Mutating a minibinder against elongation factor P hydroxylase

The target was bacterial elongation factor P hydroxylase.

Target sequence: MHHRYSDLISIFDALFAVTESTVLRAGDNEPIYKPAASEQHRAEIIFAHGYFSSALHEIAHWCIAGSYRRTLVDYGYWYEPDGRSAEKQSEFARVEIKPQALEWVFSVASGCIFNFSADNLALGGSVVDESWRRFQQDVMAAARRYAAMGLPPRAEILASTLAEFYGTGNKWRDPTNYQLDDHWSYPHETDHRTNEIIRPLSSRSAQ

Starting minibinder sequence: MRRRRRSDREFVAAVRERPLAPLYEEVARALRERIEQGEDLTDAERAAVIQLLAQLVQLYHELVAEIRRAAR

Predicted starting complex, target first:
Amino acid sequence: MHHRYSDLISIFDALFAVTESTVLRAGDNEPIYKPAASEQHRAEIIFAHGYFSSALHEIAHWCIAGSYRRTLVDYGYWYEPDGRSAEKQSEFARVEIKPQALEWVFSVASGCIFNFSADNLALGGSVVDESWRRFQQDVMAAARRYAAMGLPPRAEILASTLAEFYGTGNKWRDPTNYQLDDHWSYPHETDHRTNEIIRPLSSRSAQ
Amino acid sequence: MRRRRRSDREFVAAVRERPLAPLYEEVARALRERIEQGEDLTDAERAAVIQLLAQLVQLYHELVAEIRRAAR
């Protein structure tokens, strides 16, 4: 089964439009979370570019956000221009561990390829290499804990529903399905349509 | 083996032997197959079948959770 973001919208809205007064919508260039303006409106999770993986990422943040945070507008608060200090980079890494771990669980449940997101991290140099490896290890450890111990309530039912829809069984509950791959050793680009890694290989560029 | 609540053990056994789980699995499989083979589904029909599947999974998940709580 192909990973269509419209199917994910249908799944999300079926689970949460009434129970959490929240709907999932595709947006343009920037993710936005919009709390409900009134009791007659639903909150909106708006993911960028209509990418399936981008939607999973924003949903993961939503699953972790507490009730107070869900009353606030959020314009993709992890995006920053170039030049972040090492302290800000450490803070972004710390806040991104759980959302990317949940995104990984959702990816396994959906049977789609997971890739770490470095969009909000400074890339290059030895600091990036050490932070990148540590971050990946922390995300893997968190994903394994989620698989073994259980997810936040909203994430639990979403993962179960994704697994049933995509026919992946209980793979998302097996901690051994969360292992670092050698191709994640360095930051890389992905094909956002397929989520496949775009590697700088000579044979690949000749195609 | 625990012997504190014999009726609780009988309840759990009876629920596990009920046809609900096989019925759930049959209905969920049928909905998924309809979606996978739905060359003739409109976008609206596809969304409706997906909505039914999601709601079925949610209901079953809540029921199983309640049964497990009652077995404690």

All structures and binding outcomes described here came from computational predictions, and none was measured.

The binder bearing R32->K was predicted to stick to the target far worse than the parent sequence, which at this point was the starting design. From the binder's first helix, R32 had formed a salt bridge with target E164, hydrogen bonded to that residue's backbone and rested against target F165. Lysine kept the charge but held no steady contact. Binder Y24 and A28 also lost E164, and binder I35 lost F165, despite some new packing along the second helix. Charge alone therefore seemed insufficient: arginine's longer reach and flat group of hydrogen bond donors probably mattered. The mutation was dropped.

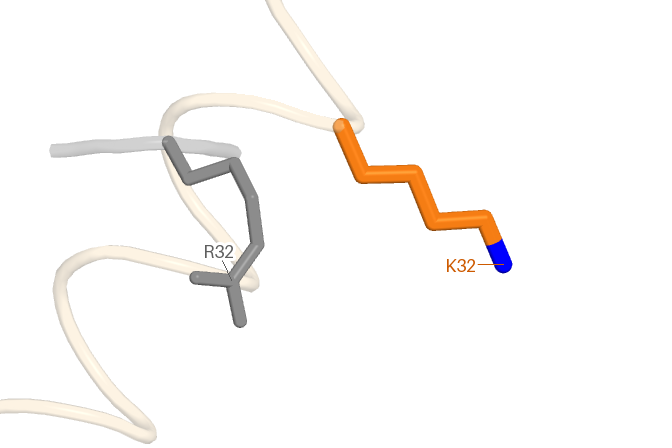
Binder mutation R32->K is shown with the old binder laid onto the new pose, the old side chain gray and the new one orange, and no target residue (blue in these close-ups) near enough to draw. In every panel, a dashed line is a polar contact in that particular model; the text counts only contacts that most of the models share.

For the variant with F11->M, Y24->K and L56->V, predicted affinity rose relative to the parent sequence. In the first helix, binder Y24 had hydrogen bonded to target E164, whereas K24 lay against that glutamate and formed a salt bridge with it. Binder positions 11 and 56 had no steady target contact before or after. Meanwhile, binder R32 gave up its own salt bridge to E164, binder E25 came close to that like charge, and binder Q58 lost touch with target I157. The new charge pair was a plausible source of the gain, but no design separated the mutations. All three were carried forward in the new parent sequence.

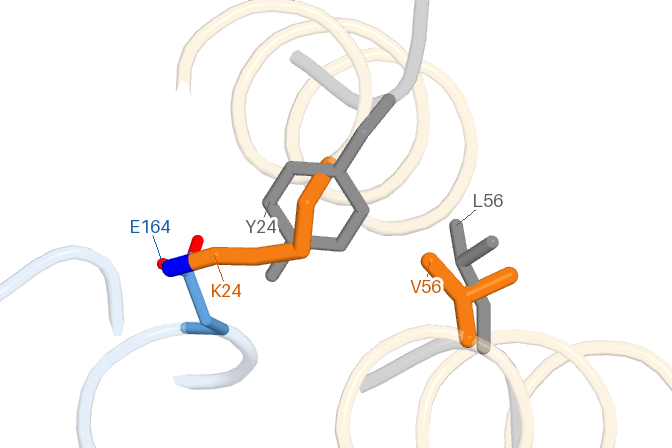
Binder mutations Y24->K and L56->V are shown with target E164.

Applied to this parent sequence, Q37->R strongly disfavored predicted binding and was discarded. Binder Q37, late in the first helix, had made no steady contact with the target, yet with arginine there the binder could not be placed reliably. The contacts did not explain the loss.

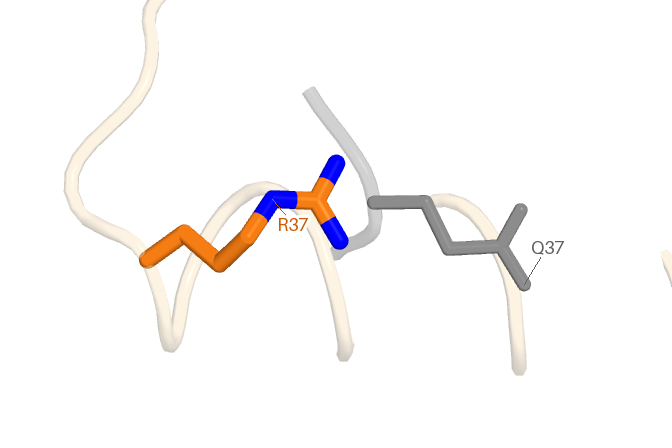
Binder mutation Q37->R is shown on the earlier design's pose, with no target residue close enough to draw.

The predictions suggested that D8->R might make the binder more potent at binding the target than the parent sequence. This reversed a charge early in the binder's first helix, but neither side chain engaged the target steadily, so no direct contact accounted for the gain. R8 joined M11, K24 and V56 in the parent sequence.

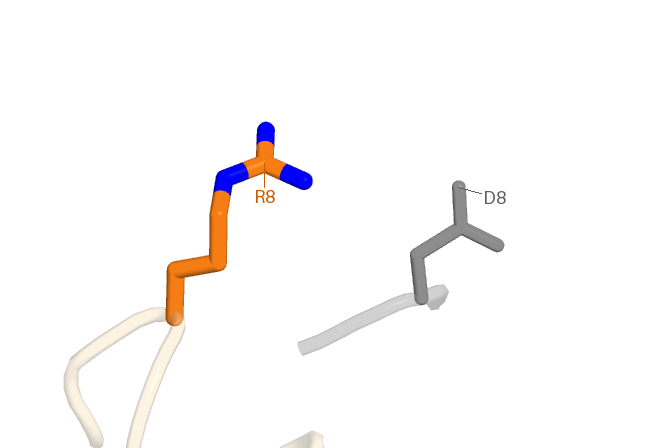
Binder mutation D8->R is shown with the old binder laid onto the new pose and no target residue within drawing range.

With Q58->Y, the binder was expected to hold the target far less well than the parent sequence did. Binder Q58, in the second helix, had leaned on target L15 and hydrogen bonded to its backbone. The tyrosine variant yielded no trustworthy arrangement of the complex and was rejected. A bulky, rigid ring may have been unable to fit where the flexible glutamine had reached the backbone.

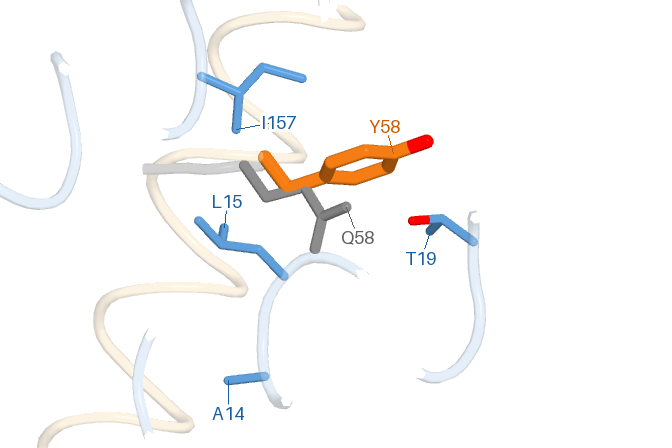
Binder mutation Q58->Y is shown with target A14, L15, T19 and I157.

Computed affinity for the V64->A variant fell relative to the parent sequence. Neither valine nor the smaller alanine at this site in the binder's second helix made a lasting target contact, leaving the decline unexplained by the interface. V64 was retained.

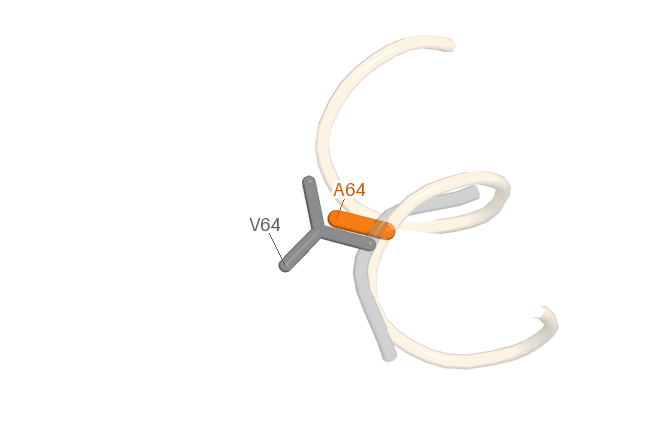
Binder mutation V64->A is shown without target residues, as none lay close enough.

Introducing E25->R into the parent sequence weighed heavily against modelled binding. Binder E25, in the first helix, had sat near the negative charge of target E164, so a positive residue might have turned repulsion into attraction. R25, however, only grazed E164 and formed no salt bridge. One possibility was that another positive charge was unwelcome beside binder K24, which already paired with that glutamate. E25 stayed.

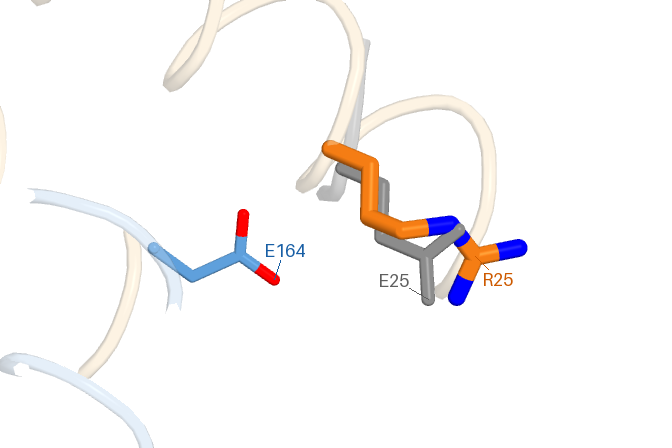
Binder mutation E25->R is shown with target E164.

A71->V appeared, in the predictions, to leave the binder less potent at binding than the parent sequence. This position, at the far end of the binder's second helix, had no steady target contact in either form. The contacts gave no reason, although valine's branched side chain generally suits helices less well than alanine. The mutation was not kept.

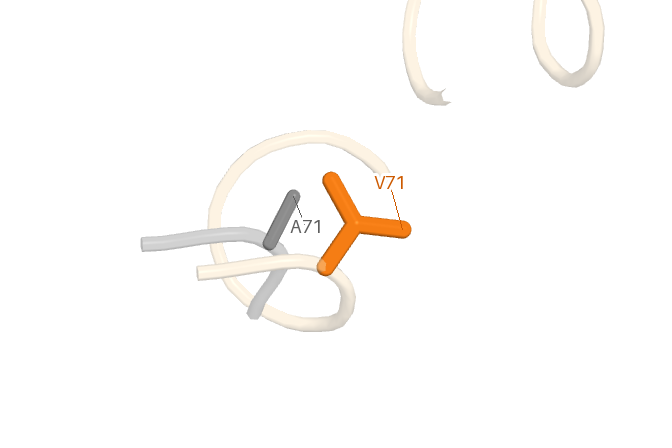
Binder mutation A71->V is shown, with the target too distant to draw.

The binder carrying A28->G, A47->D and Q51->A was predicted to stick far more weakly than the parent sequence. In its first helix, glycine lost the packing that A28 had provided against target E164. In its second, D47 gained a hydrogen bond to target S10, which alanine had only brushed, while A51 kept little of glutamine's contact with target A14. Binder L53 also came to rest on E164. Glycine's missing methyl group and tendency to loosen helices made it a suspect, but aspartate could also have been costly near acidic target D7. The set was discarded.

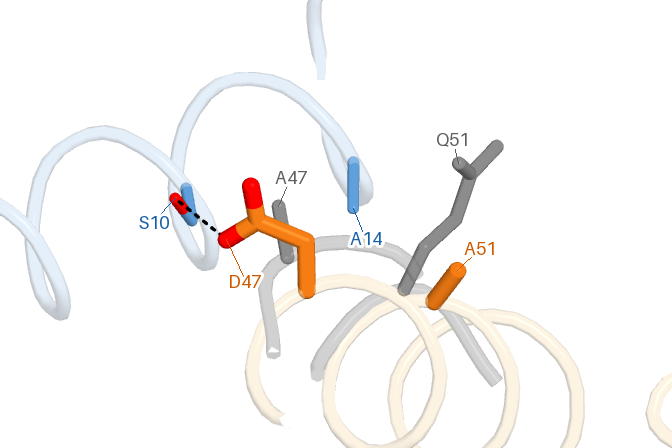
Binder mutations A47->D and Q51->A are shown with target S10 and A14.

For the design combining E25->R, L41->F and Q58->L, predicted affinity dropped below that of the parent sequence. Binder R25 again scarcely reached target E164, and position 41, in the binder's loop, had no steady contact either way. Binder L58 nestled against target L15 and I157 but could not supply glutamine's hydrogen bond to the L15 backbone. The loss was smaller than with E25->R alone, so one or both of the other mutations may have compensated in part. None was carried forward.

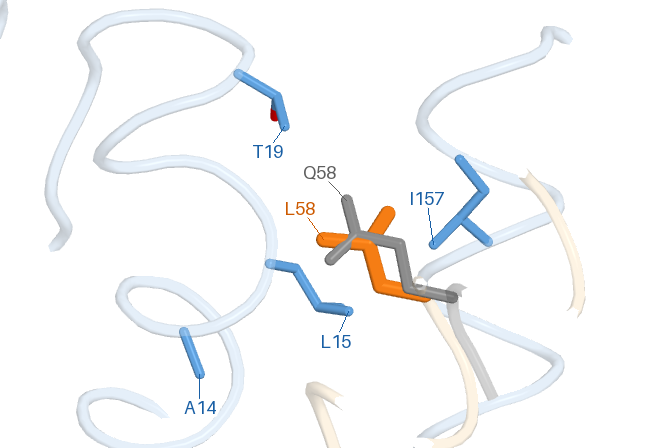
Binder mutation Q58->L is shown with target A14, L15, T19 and I157.

Together, E17->R, E25->R and A54->V greatly disfavored computed binding compared with the parent sequence, and were set aside. Neither new arginine in the first helix held a target contact. In the second helix, binder A54 had touched target L15, and the larger valine also reached target I11, A14 and T161. Other contacts shifted: binder A28 lost target E164, binder V57 lost target S160, and binder R32 exchanged target G167 for Y166. Valine may have wedged the surfaces out of register, but E25->R had been very damaging alone, so the blame could not be assigned to valine.

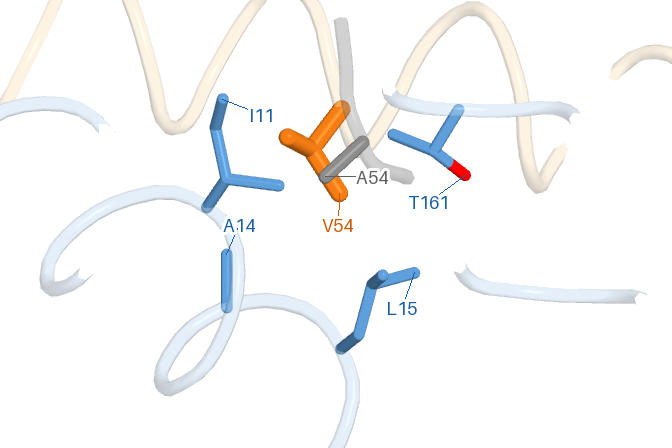
Binder mutation A54->V is shown with target I11, A14, L15 and T161.

P22->L, E25->A and V57->I were predicted to render the binder much less potent at binding than the parent sequence. Binder position 22 had no steady target contact before or after, and A25 removed the like charge near target E164 while hardly meeting it. In the second helix, binder V57 had fitted against target S160, T161 and E164. Isoleucine lost S160, and binder H61, a turn away, lost its packing with target I157 and S160. The extra bulk might have lifted this stretch off the target, though the first-helix mutations could also have contributed. The parent sequence was unchanged.

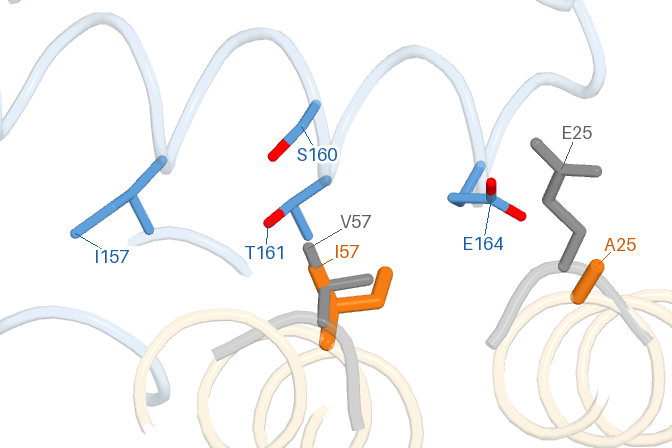
Binder mutations V57->I and E25->A are shown with target I157, S160, T161 and E164.

The binder bearing Q51->A alone was predicted to stick about as well as the parent sequence, which it did not replace. Shortening this second-helix side chain left only a glancing contact with target A14, so that packing seemed dispensable. The earlier large loss in the design containing Q51->A thus more likely arose from A28->G, A47->D or the combination.

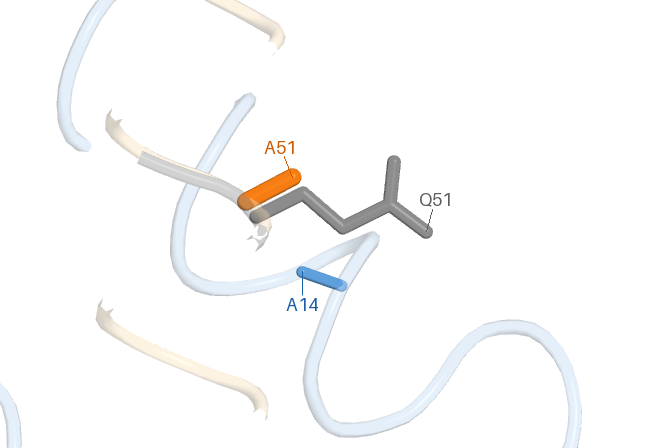
Binder mutation Q51->A is shown with target A14.

For the Q37->N variant, expected affinity fell steeply relative to the parent sequence, and the mutation was rejected. Asparagine kept glutamine's amide on a shorter side chain, yet no dependable binding position emerged. As binder Q37 had no steady target contact, the interface did not reveal why both this residue and the longer, charged arginine fared so badly.

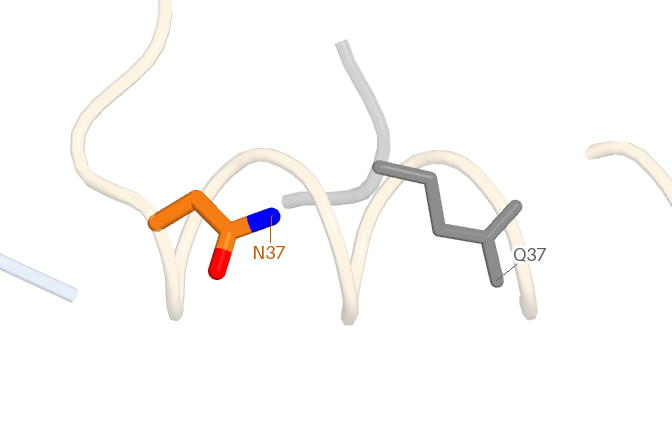
Binder mutation Q37->N is shown on the earlier design's pose, with no target residue near enough to include.

Applied to the parent sequence, R32->E sharply disfavored predicted binding and was not adopted. Binder R32 had lain against target M1, F165 and G167 while hydrogen bonding to the backbone of target E164. With glutamate, the binder's placement became uncertain. Repulsion from E164 may have contributed, but since lysine had also done poorly, the loss of arginine's shape and hydrogen bonding fitted both results better.

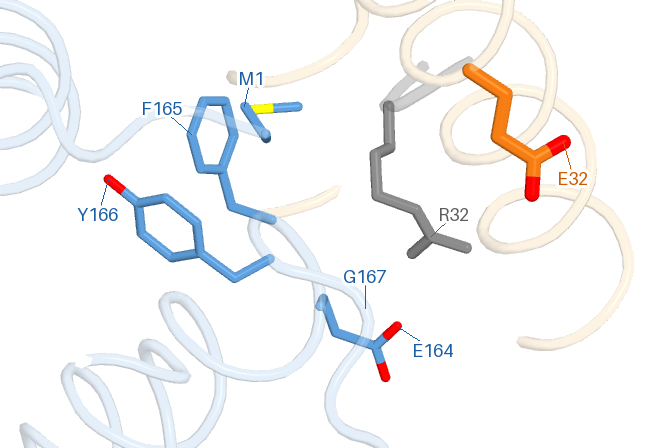
Binder mutation R32->E is shown on the earlier design's pose with target M1, E164, F165, Y166 and G167.

The best design overall carried D8->R, F11->M, Y24->K and L56->V. It was predicted to bind far better than the starting sequence, and its interface was modelled with confidence.

Final sequence: MRRRRRSRREMVAAVRERPLAPLKEEVARALRERIEQGEDLTDAERAAVIQLLAQVVQLYHELVAEIRRAAR

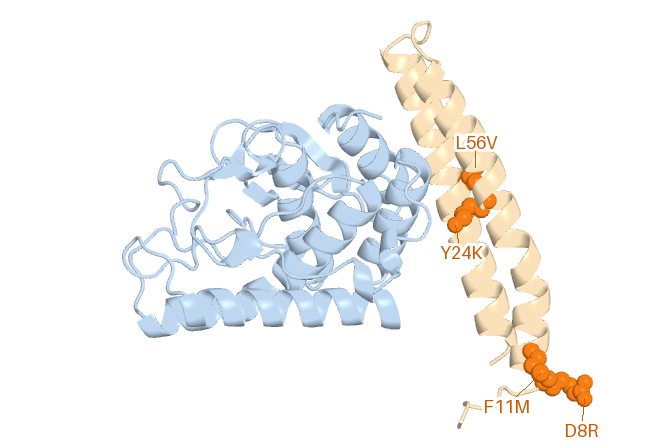
The whole final complex is shown with the target pale blue, the binder pale orange and the side chains that differ from the start as orange spheres.

The predictions favored a binder whose first helix gathered around target E164 and F165. That meant arginine at binder position 32 for packing and a backbone hydrogen bond, a small A28 against E164, and a hydrophobic I35 against F165. Binder K24 supplied a salt bridge to E164, although its benefit was seen only alongside M11 and V56. On the second helix, the nonpolar binder residues I50, L53, A54 and V57 covered the target surface formed by I11, L15, T161 and F165. Polar contacts flanked them: binder R46 paired with target D7, binder Q58 hydrogen bonded to the backbone of target L15, and binder H61 to target S160. Binder position 51 tolerated alanine.

The predictions disfavored lysine or glutamate at binder position 32, tyrosine at 58 and arginine at 25. Glycine at 28, aspartate at 47 and larger side chains at 54 or 57 were also suspect, though tested only in combinations. Away from the interface, the predictions favored R8, Q37, V64 and A71 in the binder over the alternatives tried, so even a residue with no steady target contact was not necessarily free to change.